# Mutating a minibinder against CbiX

The target was the cobalamin (vitamin B12) biosynthesis protein CbiX from Peptococcaceae.

Target sequence: MKKAVVMLGHGSRAVVGEANDIIIEIAQQVKDVLQQDIFEVAYMNPKSGRQNLGEAIDKVMAQGVEKIIIAPLFITNGMHIRYDIPEEIEEAKKKYPNVEIVFARIIGADPVLAKLMADRVTEVL

Starting binder: SPEEAAAKAKAETMEVMQQGITVLSLLMQGLRPKTQARMRKELDDRIAGYRKQVDAATTAEEYYAVEQDLSDFLDDLFIDVLVALKNQ

Modelled complex:
């Protein structure tokens, strides 16, 4: 089964900025951990001037994938998570009726975040 | 009913606010004291502003407009905290 990952972030209005650079840096690390060949980054903020979710889906579909995993780099279940992204997924399913699209859980208050911050505090005790 | 829709929208807005405060406060613990103080003040000040907007809102549409702005702010600040953690 040919799979793609689309990592989805909010994105900054800045054309090139540290906020957009760190999203790409995290994405590269996720791609490396997964050893995932077909991997795209998409941005919800239209003011970022960067690839949106629909464009990323089109790009991975051009490579003949059968499954797309959308991985959100988000910490709250806000309007993007509850309404905007699900709506875009439904639009993509109409365009590509045979693709499986899975929307992964947000980061939220994950125990891994707590462990990371505890480690950082411990380093300076 | 409009009243039920407004109450639901308000509850969802407050839930997003609490979720963001929780995660951002956790992440900020890793920042150096001066940077943490500055970014926590930014969070606290903006949250206070959003609470006032929630207090003034009465319709579902008004609550969802506050939530949209709030969640965009929280998502942006999340990335800013990650940048600050990287740069120290």
């Amino acid at each position: 089964m040919k799979k793609a990952v689309v990592m989805l972030g909010h994105g900054s209005r800045a054309v090139v900025g540290e906020a957009n650079d760190i999203i790409i840096e995290i994405a590269q690390q996720v791609k490396d951990v997964l050893q995932q060949d077909i991997f795209e980054v998409a941005y919800m903020n239209p003011k970022s001037g960067r690839q949106n979710l629909g464009e990323a889906i089109d790009k991975v579909m051009a490579q003949g994938v059968e499954k797309i995993i959308i991985a959100p780099l988000f910490i709250t279940n806000g309007m993007h998570i509850r309404y905007d992204i699900p709506e875009e997924i439904e639009e993509a399913k109409k365009k590509y009726p045979n693709v499986e699209i899975v929307f992964a859980r947000i980061i939220g208050a994950d125990p891994v975040l707590a462990k990371l911050m505890a480690d950082r505090v411990t380093e300076v005790l | 009913s409009p009243e039920e829709a407004a109450a639901k929208a308000k509850a969802e807005t407050m839930e997003v606010m609490q979720q963001g405060i929780t995660v951002l406060s956790l992440l900020m613990q890793g920042l150096r004291p001066k940077t943490q103080a500055r970014m926590r003040k930014e969070l606290d000040d903006r949250i206070a502003g959003y609470r006032k907007q929630v207090d003034a809102a009465t319709t579902a549409e008004e609550y969802y407009a506050v939530e949209q702005d709030l969640s965009d702010f929280l998502d942006d600040l999340f990335i800013d905290v990650l940048v600050a953690l990287k740069n120290q």

None of these binders was made or tested, so all structures and binding effects are computed predictions.

## Asp72 to Leu

Between the parent sequence (the best design so far) and the Asp72 to Leu mutant, the better predicted binder was the parent. On binder helix 3, Asp72 had hydrogen bonded to the target's His10 and His80. Leucine still touched His10 but could make neither bond, and the binder's Asp76 also lost its bond to His10. These histidines seemed to need polar partners.

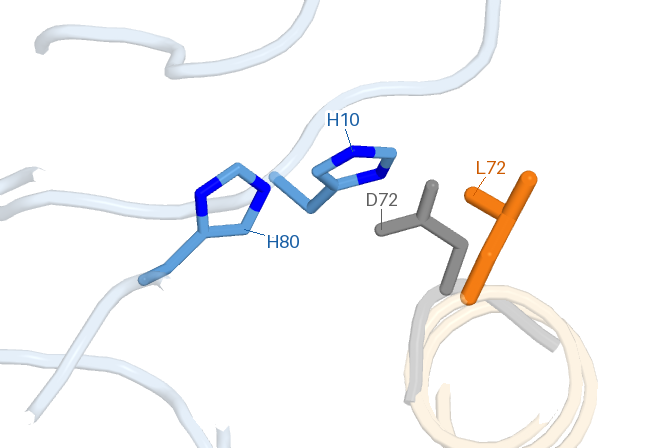
Asp72 to Leu beside target His10 and His80, with the old side chain gray, the new one orange and target residues blue. The close-ups each come from a single predicted structure, whose polar contacts are dashed; the description keeps to bonds found in a majority of the models.

## Gln19 to Glu and Glu67 to Asp

The mutant with Gln19 to Glu and Glu67 to Asp showed better predicted binding and became the parent sequence. On helix 1, Glu19 kept glutamine's contact with target Thr76 and its hydrogen bond to the Asn77 backbone, adding a bond to the Asn77 side chain. The shorter Asp67 stayed against target Met79 but gave up a salt bridge to Arg82. The binder's Glu12 and Tyr64 also gained hydrogen bonds to target Tyr83. Neither mutation could be credited alone.

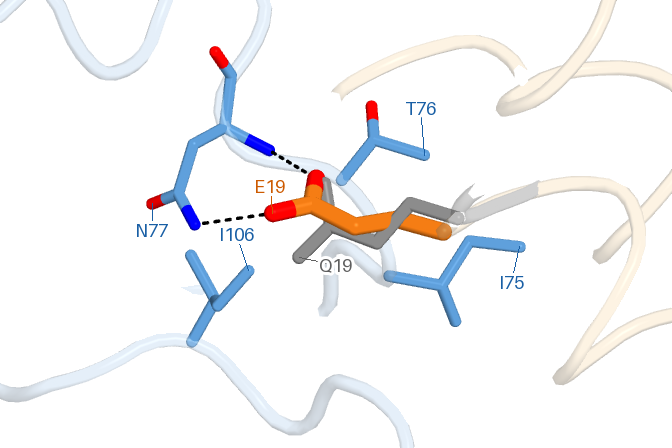
Gln19 to Glu with target Ile75, Thr76, Asn77 and Ile106.

## Asp67 to Asn

For binding the target, Asp67 to Asn was predicted to make the binder superior to the parent sequence, and it was kept. Both residues rested on target Met79, where a neutral amide may have been easier to accommodate than a charge without a salt bridge. The binder's Ser71 gained a hydrogen bond to the Met79 backbone, while its Val16 and Leu85 reached target Gly78 and Met117, respectively.

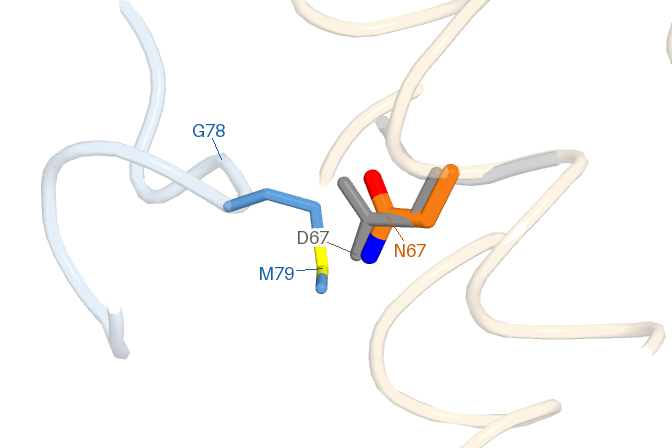
Asp67 to Asn beside target Gly78 and Met79.

## Phe78 to Asn

In this binder, Phe78 to Asn sharply reduced predicted binding, and the complex could no longer be modelled reliably. The ring had sat against the target's Leu73, Ile75 and Ile107. A small polar amide probably could not fill that greasy patch.

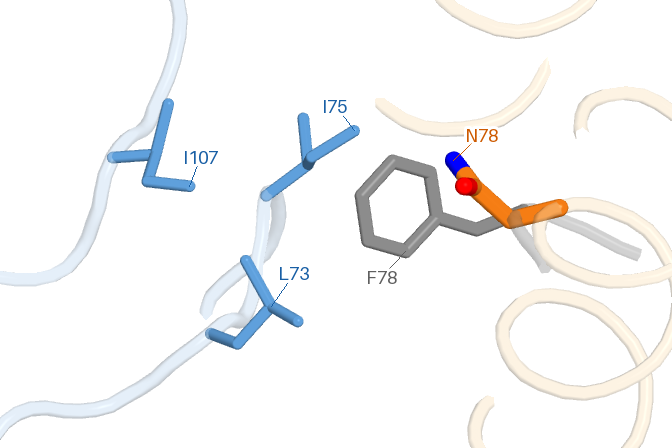
Phe78 to Asn with target Leu73, Ile75 and Ile107.

## Leu27 to Glu and Phe78 to Leu

Together, Leu27 to Glu and Phe78 to Leu strongly disfavored binding in the prediction, leaving no trustworthy placement on the target. Leu27 had covered target Leu113 and Met117, an unwelcoming place for a charge, and leucine at 78 offered less surface than the ring. Either change, or both, could have been responsible.

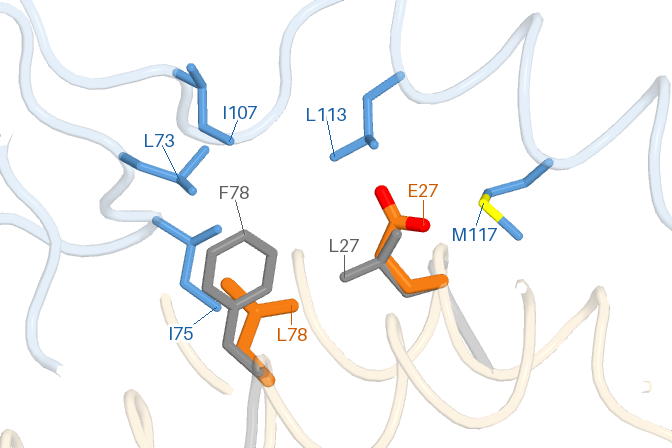
Leu27 to Glu and Phe78 to Leu, overlaid on the parent's pose, with target Leu73, Ile75, Ile107, Leu113 and Met117.

## Val16 to Met

Of the parent sequence and the Val16 to Met mutant, the parent was by far the better predicted binder. Valine had fitted against target Thr76 and Gly78, whereas methionine touched Thr76 and Asn77. The binder's Glu19 lost its Thr76 contact and its bond to the Asn77 side chain. The longer residue may have crowded this loop, outweighing new backbone hydrogen bonds elsewhere.

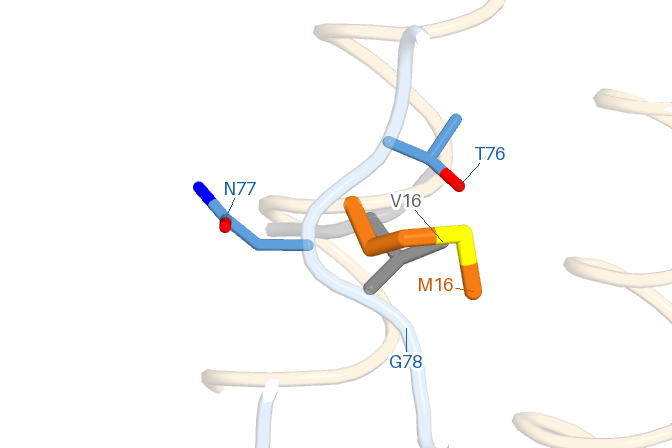
Val16 to Met beside target Thr76, Asn77 and Gly78.

## Glu19 to Gln

The Glu19 to Gln mutant showed essentially unchanged predicted binding, so Glu19 stayed. Glutamine lost the bond to the side chain of target Asn77 but retained the backbone bond and the Thr76 contact. The negative charge was apparently dispensable.

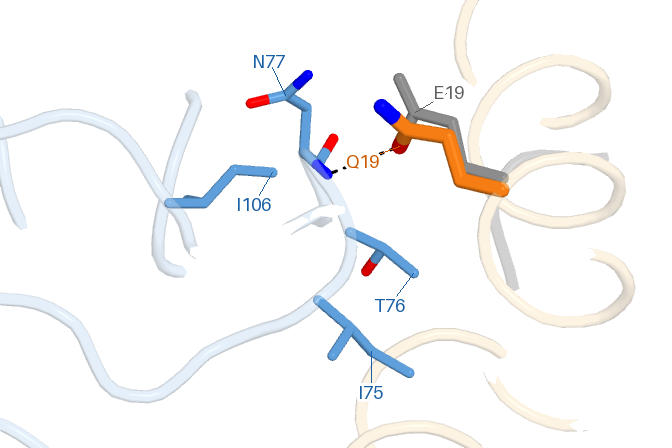
Glu19 to Gln with target Ile75, Thr76, Asn77 and Ile106.

## Glu19 to Ile

Glu19 to Ile was predicted to make the binder far inferior to the parent sequence. Isoleucine still touched target Thr76 but made no hydrogen bond to Asn77, and the binder's Val16, Val23 and Leu85 each lost some contact. Since glutamine had been tolerated, the bond to the Asn77 backbone was probably what mattered.

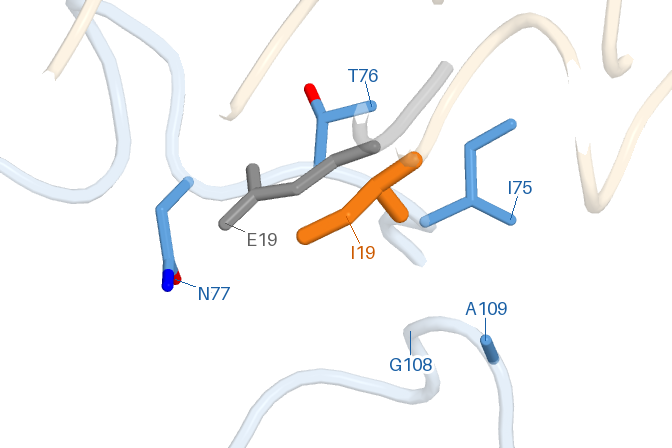
Glu19 to Ile with target Ile75, Thr76, Asn77, Gly108 and Ala109.

## Tyr64 to Leu

Tyr64 to Leu did not appreciably alter predicted binding, and the tyrosine was retained. Leucine kept the contact with target Met79 but lost the packing and hydrogen bond with Tyr83, suggesting that these were optional. The binder's Asp72 also let go of target His10, and the contacts did not explain why that cost so little.

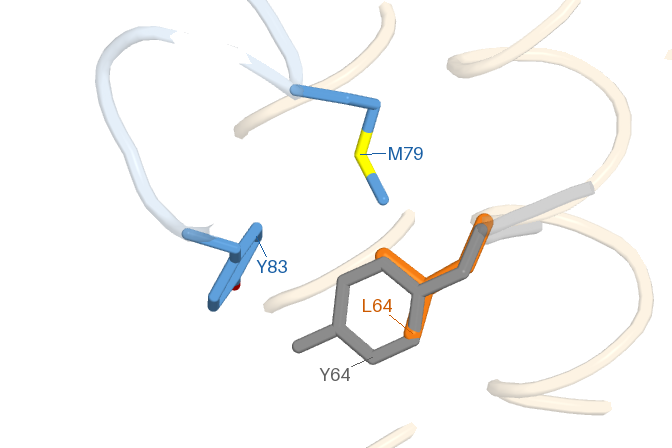
Tyr64 to Leu beside target Met79 and Tyr83.

## Val23 to Asp

Within the binding region, Val23 to Asp heavily disfavored predicted binding, and no dependable complex emerged. Valine had nestled against target Ile75, Gly108 and Ala109. Burying a carboxylate there would likely strip away its water without supplying a compensating charge.

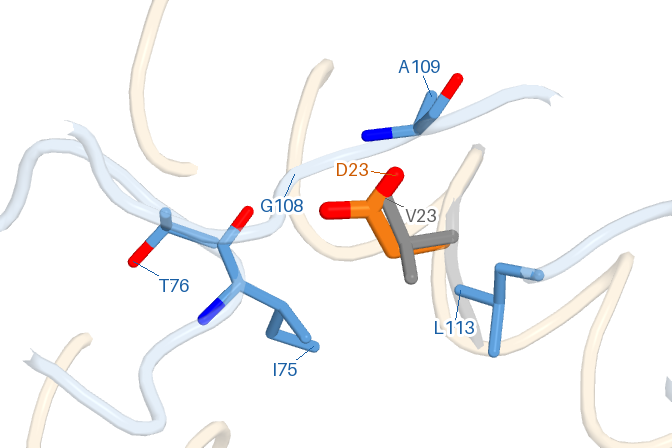
Val23 to Asp, overlaid on the parent's pose, with target Ile75, Thr76, Gly108, Ala109 and Leu113.

## Val23 to Leu

Comparing the parent sequence with the Val23 to Leu mutant, the prediction preferred the parent. Leucine touched the same target residues as valine, but the binder's Leu24 lost target Ile75, and its Leu26 lost Leu113 and Ala114. The extra bulk may have nudged helix 1 away, so size seemed to matter as well as hydrophobicity.

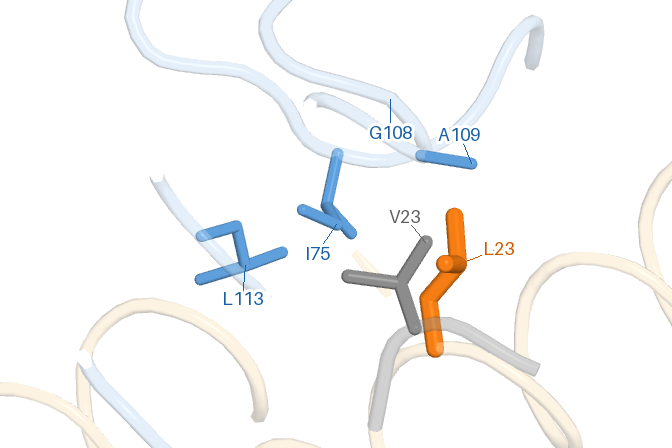
Val23 to Leu with target Ile75, Gly108, Ala109 and Leu113.

## Glu15 to Asn and Lys86 to Phe

The mutant with Glu15 to Asn and Lys86 to Phe showed poorer predicted binding. Glu15 had formed a salt bridge with target Arg82, while asparagine found no lasting partner. Phe86 kept lysine's contact with target Ile22 but could not pair with Glu25. Losing these charge pairs was the likely cause, though their shares could not be separated.

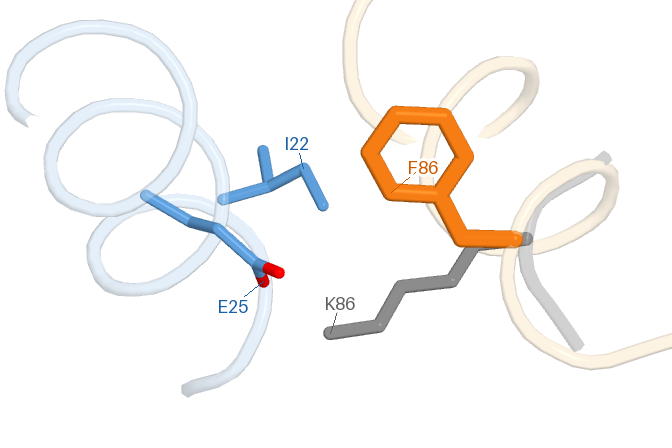
Lys86 to Phe beside target Ile22 and Glu25.

## Asp75 to Glu

Asp75 to Glu was expected to make the binder superior to the parent sequence, and it was carried forward. Aspartate had only rested against target His10 and Phe74. Glutamate kept those contacts, reached Ile75, and hydrogen bonded to the backbones of Ile75 and Thr76 and to the Thr76 side chain. The extra methylene apparently brought the carboxylate within reach of this loop, outweighing the loss of the contacts that had arrived with Asn67.

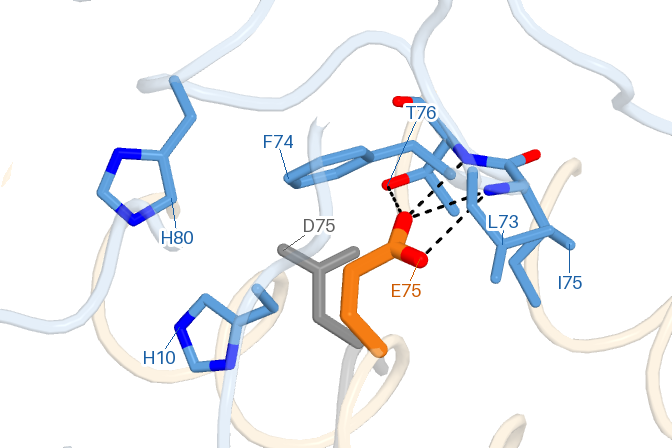
Asp75 to Glu with target His10, Leu73, Phe74, Ile75, Thr76 and His80.

## Tyr64 to Phe and Ile79 to Trp

In combination, Tyr64 to Phe and Ile79 to Trp reduced predicted binding. Phe64 lost the hydrogen bond to target Tyr83. Trp79 extended isoleucine's contacts with target Ala19 and Ile23 to Ile22, Ile26 and Leu73, but the binder's Phe78 lost Leu73. Because leucine at 64 had been tolerated earlier, crowding by tryptophan was the likelier explanation, although it was never tried alone.

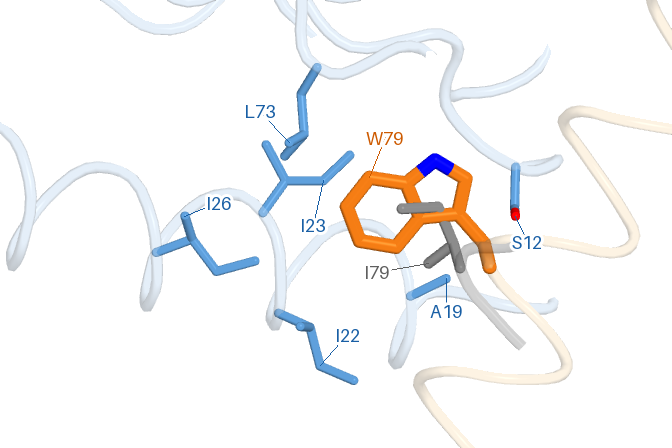
Ile79 to Trp with target Ser12, Ala19, Ile22, Ile23, Ile26 and Leu73.

## Val16 to His and Gln68 to Leu

Val16 to His with Gln68 to Leu disfavored binding in the model. His16 added a hydrogen bond to target Thr76 and spread onto Asn77 and Gly78, while Leu68 touched Met79 as glutamine had. The binder's Leu74 lost Thr76. The contacts gave no clear explanation, though a larger residue at 16 had also fared poorly with methionine.

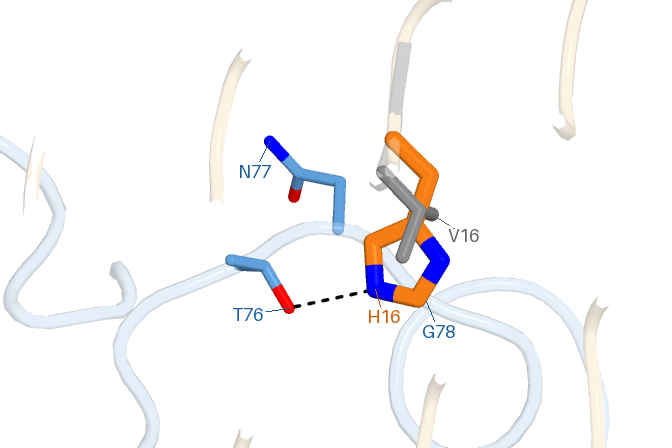
Val16 to His beside target Thr76, Asn77 and Gly78.

## Glu12 to Phe and Glu19 to Arg

Between the parent sequence and the mutant with Glu12 to Phe and Glu19 to Arg, the parent was predicted to bind much better. Phe12 lay across target Gly78, Met79, Arg82 and Tyr83, but lost the salt bridge to Arg82 and the hydrogen bond to Tyr83. The binder's Glu15 lost Arg82 too. Arg19, like isoleucine earlier, kept only target Thr76. Added packing apparently could not replace the polar interactions, whichever mutation cost more.

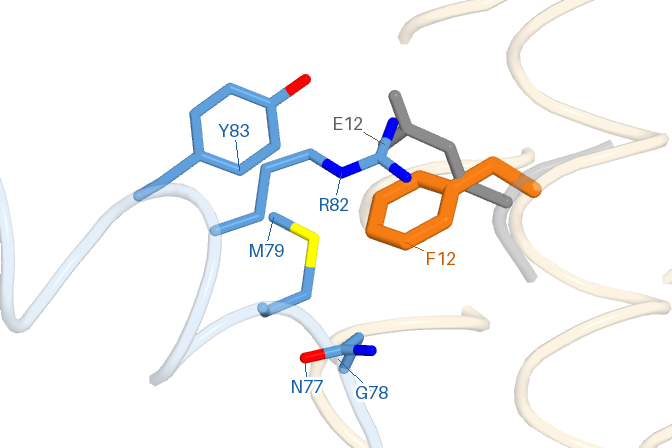
Glu12 to Phe with target Asn77, Gly78, Met79, Arg82 and Tyr83.

## The final design

The best design carried Gln19 to Glu, Glu67 to Asn (by way of Asp) and Asp75 to Glu. It was predicted to bind far better than the starting binder, with a confidently modelled interface.

Final sequence: SPEEAAAKAKAETMEVMQEGITVLSLLMQGLRPKTQARMRKELDDRIAGYRKQVDAATTAEEYYAVNQDLSDFLEDLFIDVLVALKNQ

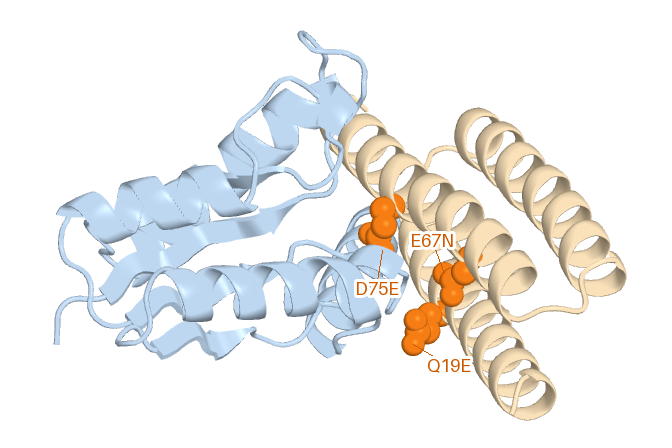
The final complex, with the target pale blue, the binder pale orange and side chains changed from the start shown as orange spheres.

## What this target wants

The predictions favored a closely fitted hydrophobic core: binder Phe78 on target Leu73, Ile75 and Ile107, and the small Val23 against target Ile75, Gly108 and Ala109. The binder's Leu27 and Ile79 extended that core, though each was changed only alongside another mutation.

Around it, they favored polar side chains with the right reach: Glu75 for the target's Ile75 and Thr76, Glu or Gln at 19 for the target's Asn77 backbone, Asp72 for its histidines, and neutral Asn67 beside its Met79. Paired mutations also suggested keeping the binder's Glu12 and Glu15 near target Arg82, and its Lys86 near target Glu25. Binder position 64 was forgiving.

The models argued against polar residues at binder positions 23 and 78, hydrophobic replacements at 19 and 72, and extra bulk at 16, 23 and possibly 79, even when the larger side chain touched more of the target.